The target is a PAS domain-containing protein from Nitrospinaceae, and the binder is an 80-residue minibinder.

Target sequence: MIGPLIPNDTPKSPTPAIPTNASTNVIYADKDLNIQYMNPACEKTLKTLEQYLPVKVDEILGKSIDIFHQNPAHQRKILADHRNLPHQVITQLGPKKIYILVSVIYDNKQDYLGLRLSWSVVTEK

Starting binder, the first parent: SEAANEDRVQRFYEKLVTFRLNKRHVEESPEPTEEKRRRLAEVAAKERALERAFRALLRILRDNGADPELIRDLIDFVRN

Predicted structure:
């Protein structure tokens, strides 16, 4: 297979632009990796991909983030070691590539509270 | 602009969710009773600060002509 490299002198693939404002898709998970919050952008985006989800969007709150991973044990191992975080992942949901940034939520005493996942559908180019 | 109003609401949602996670963490802590009482008092103080921030946010949103649906959703999220 010919490699993915573009023959033109194009800049290296830029880091996918994840908006830092209200338009980014955000999920908060607790210490058990159960989903406690999805912002409205996340809900809208997941509605467009609902046929590829194992549950309906209205049923996601309270479920484990494992519902989004083909190999949950592997992802849990990476996420359990907070030295790996922030962690960037490109994965697939149905026909779409998904860019995910996972970071730790700490309290003011640096106690672990859970994970924040910001994600977007990767736009080609 | 409405994008600015949406950003203000998103930032508040994340603060509130982080607070709710912290409150649960403190409530479930196996710490000695005096330390737990102290941490619960800190949680209560943060809760009051968030209530003040919520009221200020509502004033800002109304002053900046925010979409009524955005305000309604915010109120519902805070009360639920």
């Amino acid at each position: 297979m010919i490699g993915p490299l573009i023959p033109n002198d194009t800049p290296k693939s830029p880091t996918p632009a994840i908006p830092t404002n209200a338009s980014t898709n955000v999920i908060y998970a607790d210490k058990d990796l159960n989903i406690q919050y999805m912002n409205p952008a996340c809900e809208k985006t997941l509605k467009t991909l609902e046929q590829y989800l194992p549950v309906k969007v209205d049923e996601i709150l309270g479920k484990s983030i494992d519902i989004f991973h083909q190999n949950p044990a592997h992802q849990r191992k990476i996420l359990a070691d907070h030295r790996n975080l922030p962690h960037q992942v490109i994965t697939q949901l149905g026909p779409k590539k998904i860019y995910i940034l996972v970071s730790v939520i700490y309290d003011n005493k640096q106690d672990y509270l859970g994970l924040r996942l910001s994600w977007s559908v990767v736009t080609e180019k | 602009s409405e994008a600015a109003n949406e950003d203000r609401v998103q930032r508040f949602y994340e603060k509130l969710v982080t607070f709710r996670l912290n409150k649960r963490h403190v409530e479930e802590s196996p710490e000695p009773t005096e330390e737990k009482r102290r941490r619960l008092a800190e949680v209560a103080a943060k809760e009051r600060a968030l209530e003040r921030a919520f009221r200020a946010l509502l004033r800002i949103l109304r002053d900046n002509g925010a979409d009524p649906e955005l305000i309604r959703d915010l109120i519902d999220f805070v009360r639920n």

Nobody measured binding for anything below; every structure and every effect is a computed prediction.

The first variant carried E14→F and L21→N, both on the binder's helix 1. In the parent, E14 packed against the target's Y28, hydrogen-bonded to it and formed a salt bridge with the target's R116, while L21 packed on the target's D30. Model says E14→F with L21→N weakens the interface with the target, and by a lot. No reliable placement of the binder came out, so there are no new contacts to read. Phenylalanine has no charge to pair with R116, which may be part of the problem, but the two mutations weren't separated. The parent stayed as it was.

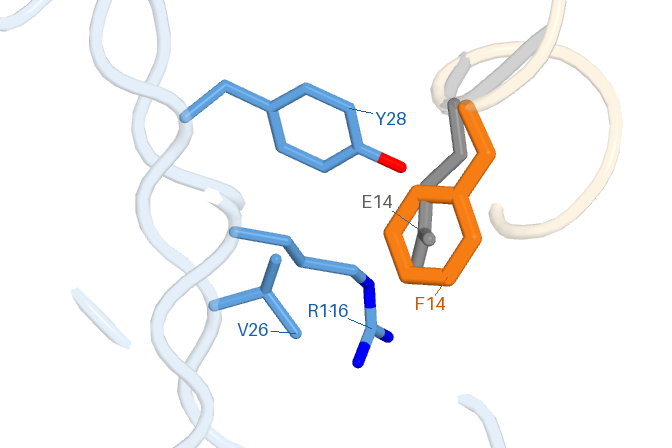
Close-up of E14→F laid onto the parent's pose, with the old side chain gray, the new one orange and the target's V26, Y28 and R116 blue. Only one of the repeated predictions is pictured each time, with dashes for its possible hydrogen bonds; the text follows the consensus of the predictions, so the two can differ.

Next came E6→I and Q10→H, also on helix 1. E6 had no lasting contact with the target, and Q10 only grazed the target's V26 and N39. Re: E6→I plus Q10→H on this binder — predicted to bind the target more loosely. I6 still found no stable partner, and H10 merely brushed the target's Y37 and N39. Contacts this similar don't explain the drop. The parent was kept.

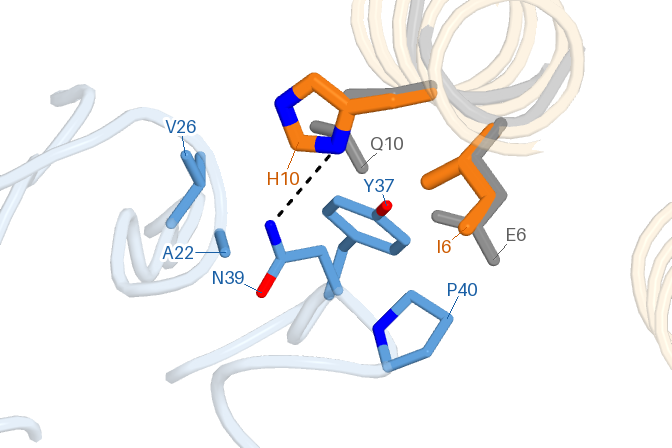
Close-up of Q10→H and E6→I, with the target's A22, V26, Y37, N39 and P40.

The third variant combined E14→Y, L21→W and, on helix 2, E42→F. E14 and L21 had the contacts already described; E42 made only marginal contact with the target's K109. In simulations of the complex with the target, the E14→Y/L21→W/E42→F variant binds far less favorably than the parent. Again the model couldn't settle on a binding mode. Tyrosine is aromatic but neutral, so the salt bridge to R116 would be gone here too, though any of the three could be at fault. Same parent going forward.

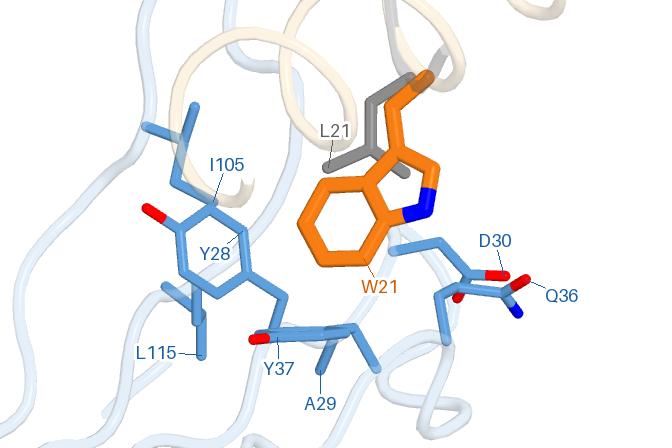
Close-up of L21→W laid onto the parent's pose, with the target's Y28, A29, D30, Q36, Y37, I105 and L115.

Then Y13→F and E14→Q. Y13, on helix 1, packed on the target's Y37; E14 was still the residue holding Y28 and R116. The Y13→F/E14→Q variant is predicted to show weaker binding than the parent. This time the contacts were readable: F13 still packed on Y37, and Q14 kept the hydrogen bond to Y28 and packed on both Y28 and Y37. The salt bridge to R116 was lost, as expected for a neutral side chain, and that is the likeliest reason. Elsewhere, the binder's R24 gained a salt bridge with the target's D32, while R39 stopped packing on K109 and was left as a like charge beside it. The parent didn't change.

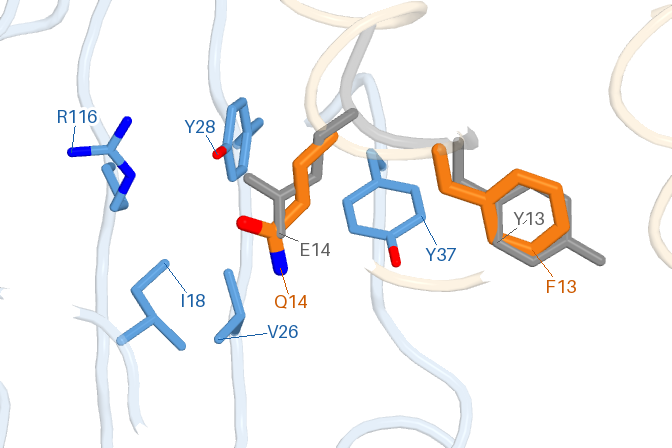
Close-up of E14→Q and Y13→F, with the target's I18, V26, Y28, Y37 and R116.

The next variant had Y13→F, E14→Y and R24→F. Y13 and E14 started from the same contacts as before, and R24, further along helix 1, formed a salt bridge with the target's D30. Y13→F, E14→Y and R24→F in the binder are together expected to lower affinity for the target sharply. No trustworthy arrangement emerged. Two charged residues had been swapped for neutral ones, which would remove the salt bridges to R116 and D30 and may account for the drop. The parent held.

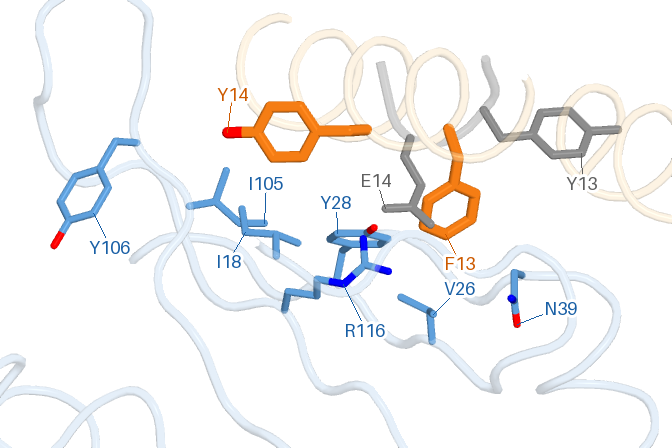
Close-up of E14→Y and Y13→F, with the target's I18, V26, Y28, N39, I105, Y106 and R116.

After that, E14→N, R24→K and F77→I went in together. F77, on helix 3, packed on the target's Y37; E14 and R24 had their usual salt bridges. With E14→N, R24→K and F77→I installed, the binder will, by this prediction, prove a much inferior binder. N14 kept only the hydrogen bond to Y28, K24 kept the salt bridge with D30, and I77 moved to the target's P40. The binder also shifted: Y13 left Y37 for N39, packing on it and hydrogen-bonding to its backbone, and T18 now packed on I105. Asparagine is short and uncharged, so losing R116 probably hurt, but the F77 change is tangled up in the result. The mutations were dropped.

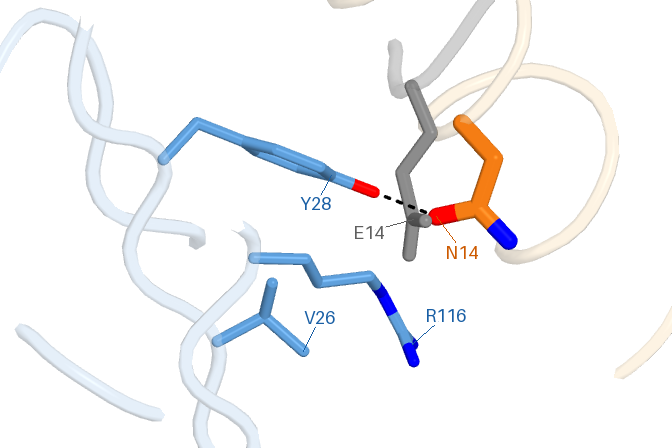
Close-up of E14→N, with the target's V26, Y28 and R116.

N22→R and R38→Y followed. N22, on helix 1, packed on the target's L113, and R38, on helix 2, sat near the target's K109, positive beside positive. Model says N22→R with R38→Y leaves the interface with the target intact. R22 gave up L113, packed on D107 and hydrogen-bonded to N108, while Y38 had no lasting contact. The new contacts at 22 may simply have offset the lost one. With no predicted gain, the parent remained.

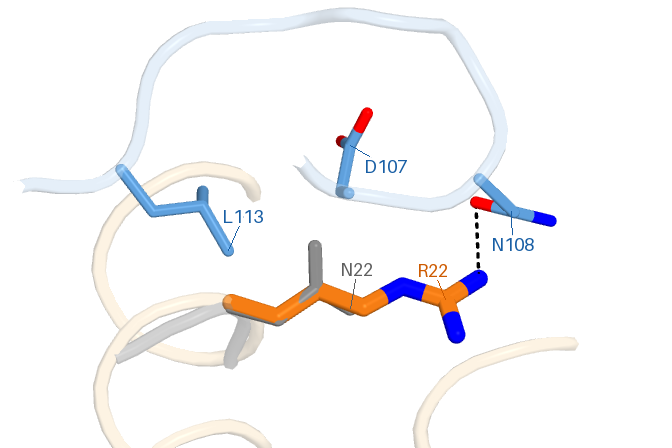
Close-up of N22→R, with the target's D107, N108 and L113.

Next up were R24→S, R38→Y and E42→Y. R24 held D30, R38 sat near K109, and E42 made only slight contact with K109. Re: R24→S, R38→Y and E42→Y on this binder — predicted to bind the target much more loosely. The binder settled in a different pose, and none of the three new side chains found a stable partner. Serine is small and uncharged, so it can't replace the salt bridge to D30, which is a plausible contributor. Back to the same parent.

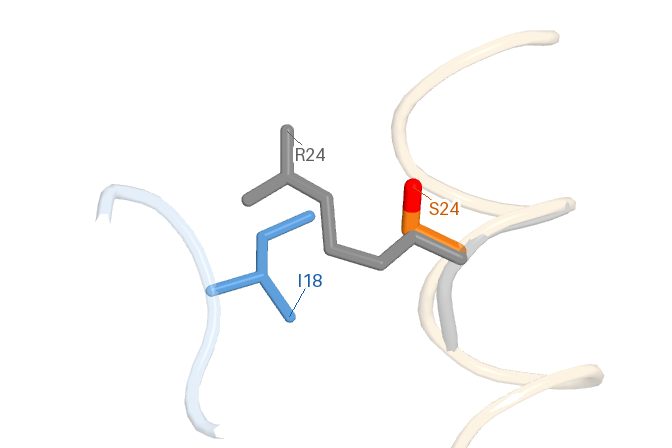
Close-up of R24→S, with the old binder laid onto the new pose and the target's I18.

The following variant carried Q10→K, E42→I and F77→I. Q10 and E42 were both peripheral, while F77 packed on Y37. In simulations of the complex with the target, the Q10→K/E42→I/F77→I variant binds far less favorably than the parent. No dependable pose was found. Isoleucine lacks the aromatic ring that F77 set against Y37, which may matter, but the trio can't be untangled. The parent stood.

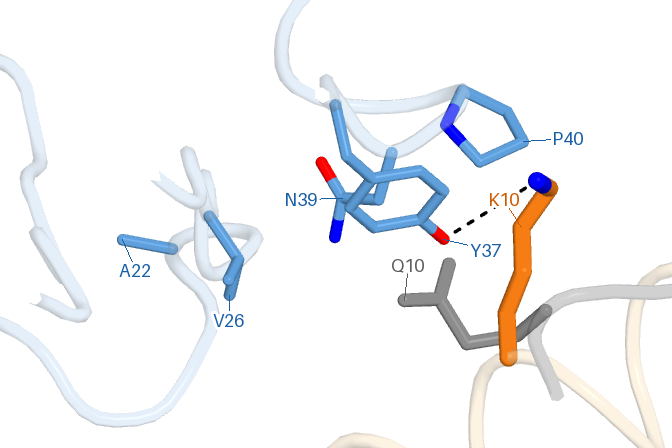
Close-up of Q10→K, with the target's A22, V26, Y37, N39 and P40.

R39→V was then paired with F77→M. R39, on helix 2, formed salt bridges with the target's D107 and D111 and packed on K109; F77 again sat on Y37. The R39→V/F77→M variant is predicted to show much weaker binding than the parent. The model gave no convincing pose. Valine carries no charge, so both salt bridges would disappear, a likely though unproven cause. Parent unchanged.

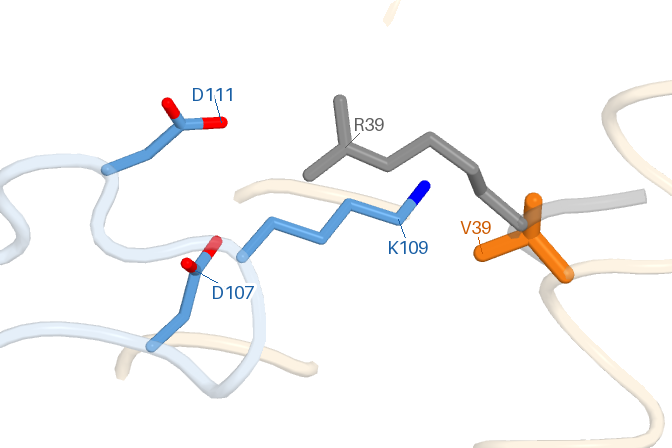
Close-up of R39→V, with the target's D107, K109 and D111.

V17→L came with R39→L. V17, on helix 1, packed on the target's Y28 and Y37, and R39 had the role just described. V17→L and R39→L in the binder are together expected to lower affinity for the target substantially. Once more, the binding mode was unresolved. Leucine can't pair with D107 or D111 either, which may explain the drop; whether the change at 17 did harm can't be told. Neither mutation was carried on.

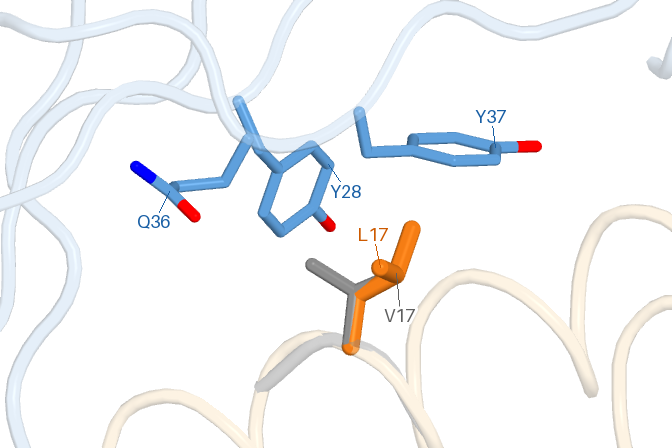
Close-up of V17→L laid onto the parent's pose, with the target's Y28, Q36 and Y37.

Then three helix 1 mutations at once: Y13→R, V17→I and N22→F. Y13 packed on Y37, V17 on Y28 and Y37, and N22 on L113. With Y13→R, V17→I and N22→F installed, the binder will, by this prediction, prove a superior binder. R13 and I17 kept their predecessors' partners, and F22 packed on D107. The binder's E35 gained a salt bridge with K109, though E31 now sat near D111 and R39 near K109 as like charges. F22 offers more nonpolar surface than asparagine, which may help, but credit can't be divided among the three. All three became part of the new parent.

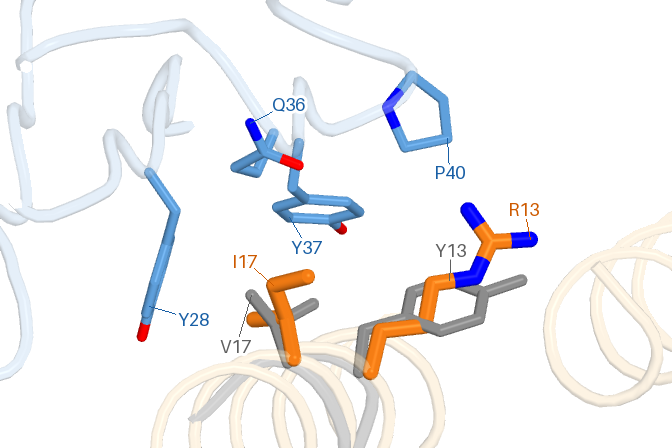
Close-up of V17→I and Y13→R, with the target's Y28, Q36, Y37 and P40.

On that parent, Q10→E and K46→E were tried. Q10 now hydrogen-bonded to Y37 and packed on N39, while K46, on helix 2, had no stable contact. Model says Q10→E with K46→E strengthens the interface with the target. E10 hydrogen-bonded to N39 and still packed on it; E46 hydrogen-bonded to the target's S13 and T15 and packed on P14. E42 lost a hydrogen bond to N108. The new polar contacts at 46 probably outweigh that loss, though the two mutations weren't tested apart. Both were kept, giving another new parent.

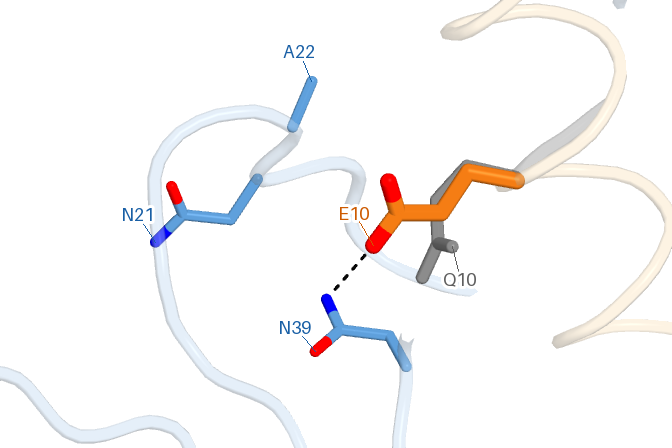
Close-up of Q10→E, with the old binder laid onto the new pose and the target's N21, A22 and N39.

K15→I and R39→L came next. K15, on helix 1, just grazed the target's I18; R39 still had its salt bridges to D107 and D111 and lay against K109. Re: K15→I plus R39→L on this binder — predicted to bind the target much more loosely. No stable placement could be assigned. Losing the charge at 39 is again the plausible culprit, since K15 had little contact to lose. The parent was retained.

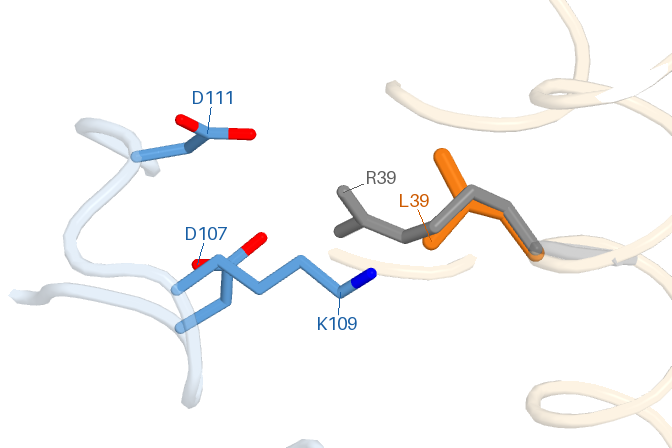
Close-up of R39→L laid onto the parent's pose, with the target's D107, K109 and D111.

E10→Q and E42→S followed. E10 held N39, and E42 now packed on P14. In simulations of the complex with the target, the E10→Q/E42→S variant binds far less favorably than the parent. Q10 went back to hydrogen-bonding with Y37, and S42 had no steady partner. Serine is probably too small to replace the packing on P14, though the change at 10 may share the blame. Neither mutation was adopted.

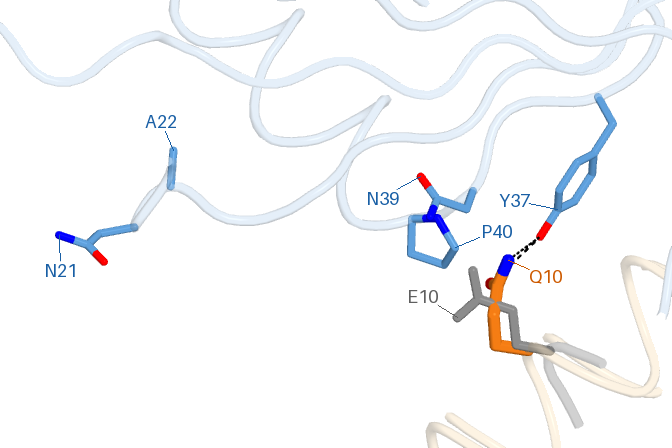
Close-up of E10→Q, with the target's N21, A22, Y37, N39 and P40.

Another variant took E10→Q, R38→Q and E42→F. E10 and E42 had the contacts just given, and R38 was still a like charge near K109. The E10→Q/R38→Q/E42→F variant is predicted to show much weaker binding than the parent. The model reached no clear pose, and the earlier contacts alone don't say which mutation is responsible. The parent stood.

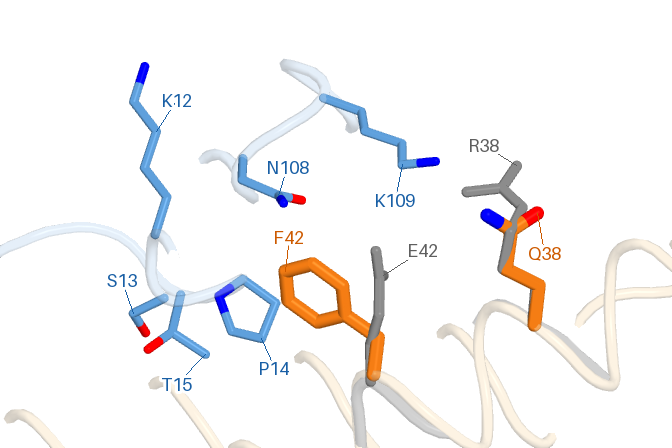
Close-up of E42→F and R38→Q laid onto the parent's pose, with the target's K12, S13, P14, T15, N108 and K109.

So the best design overall is the starting binder plus Y13→R, V17→I, N22→F, Q10→E and K46→E, with a large predicted gain over the start.

Final binder: SEAANEDRVERFREKLITFRLFKRHVEESPEPTEEKRRRLAEVAAEERALERAFRALLRILRDNGADPELIRDLIDFVRN

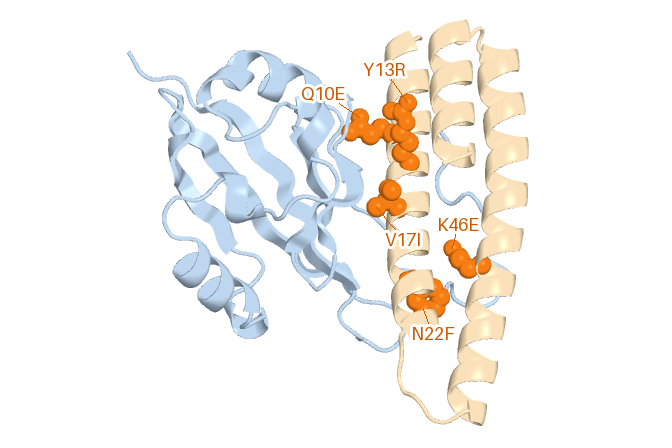
The whole final complex, with the target pale blue, the binder pale orange and the side chains that differ from the start shown as orange spheres.

What does this target want from a binder? The predictions favor an acid at 14, facing the target's Y28 and R116: F, Y, Q and N all came with losses, and Q kept the Y28 contacts but not the salt bridge. They also favor a positive charge at 24 for D30 and arginine at 39 for D107 and D111; avoid uncharged replacements there. Lysine at 24 kept its salt bridge, but in a variant that lost ground. At 77, keep the aromatic ring against Y37, since I and M appeared only in losing variants. At 17, a β-branched nonpolar residue (V or I) looks safest, with leucine tested only alongside the loss of R39. Phenylalanine at 22, arginine at 13, and glutamate at 10 and 46 all arrived in winning combinations, so their separate worth is unknown. Glutamate at 42 is best left alone, as every replacement sat in a losing variant. All of these mutations were tested in company, so treat each position's lesson as a strong hint, not proof.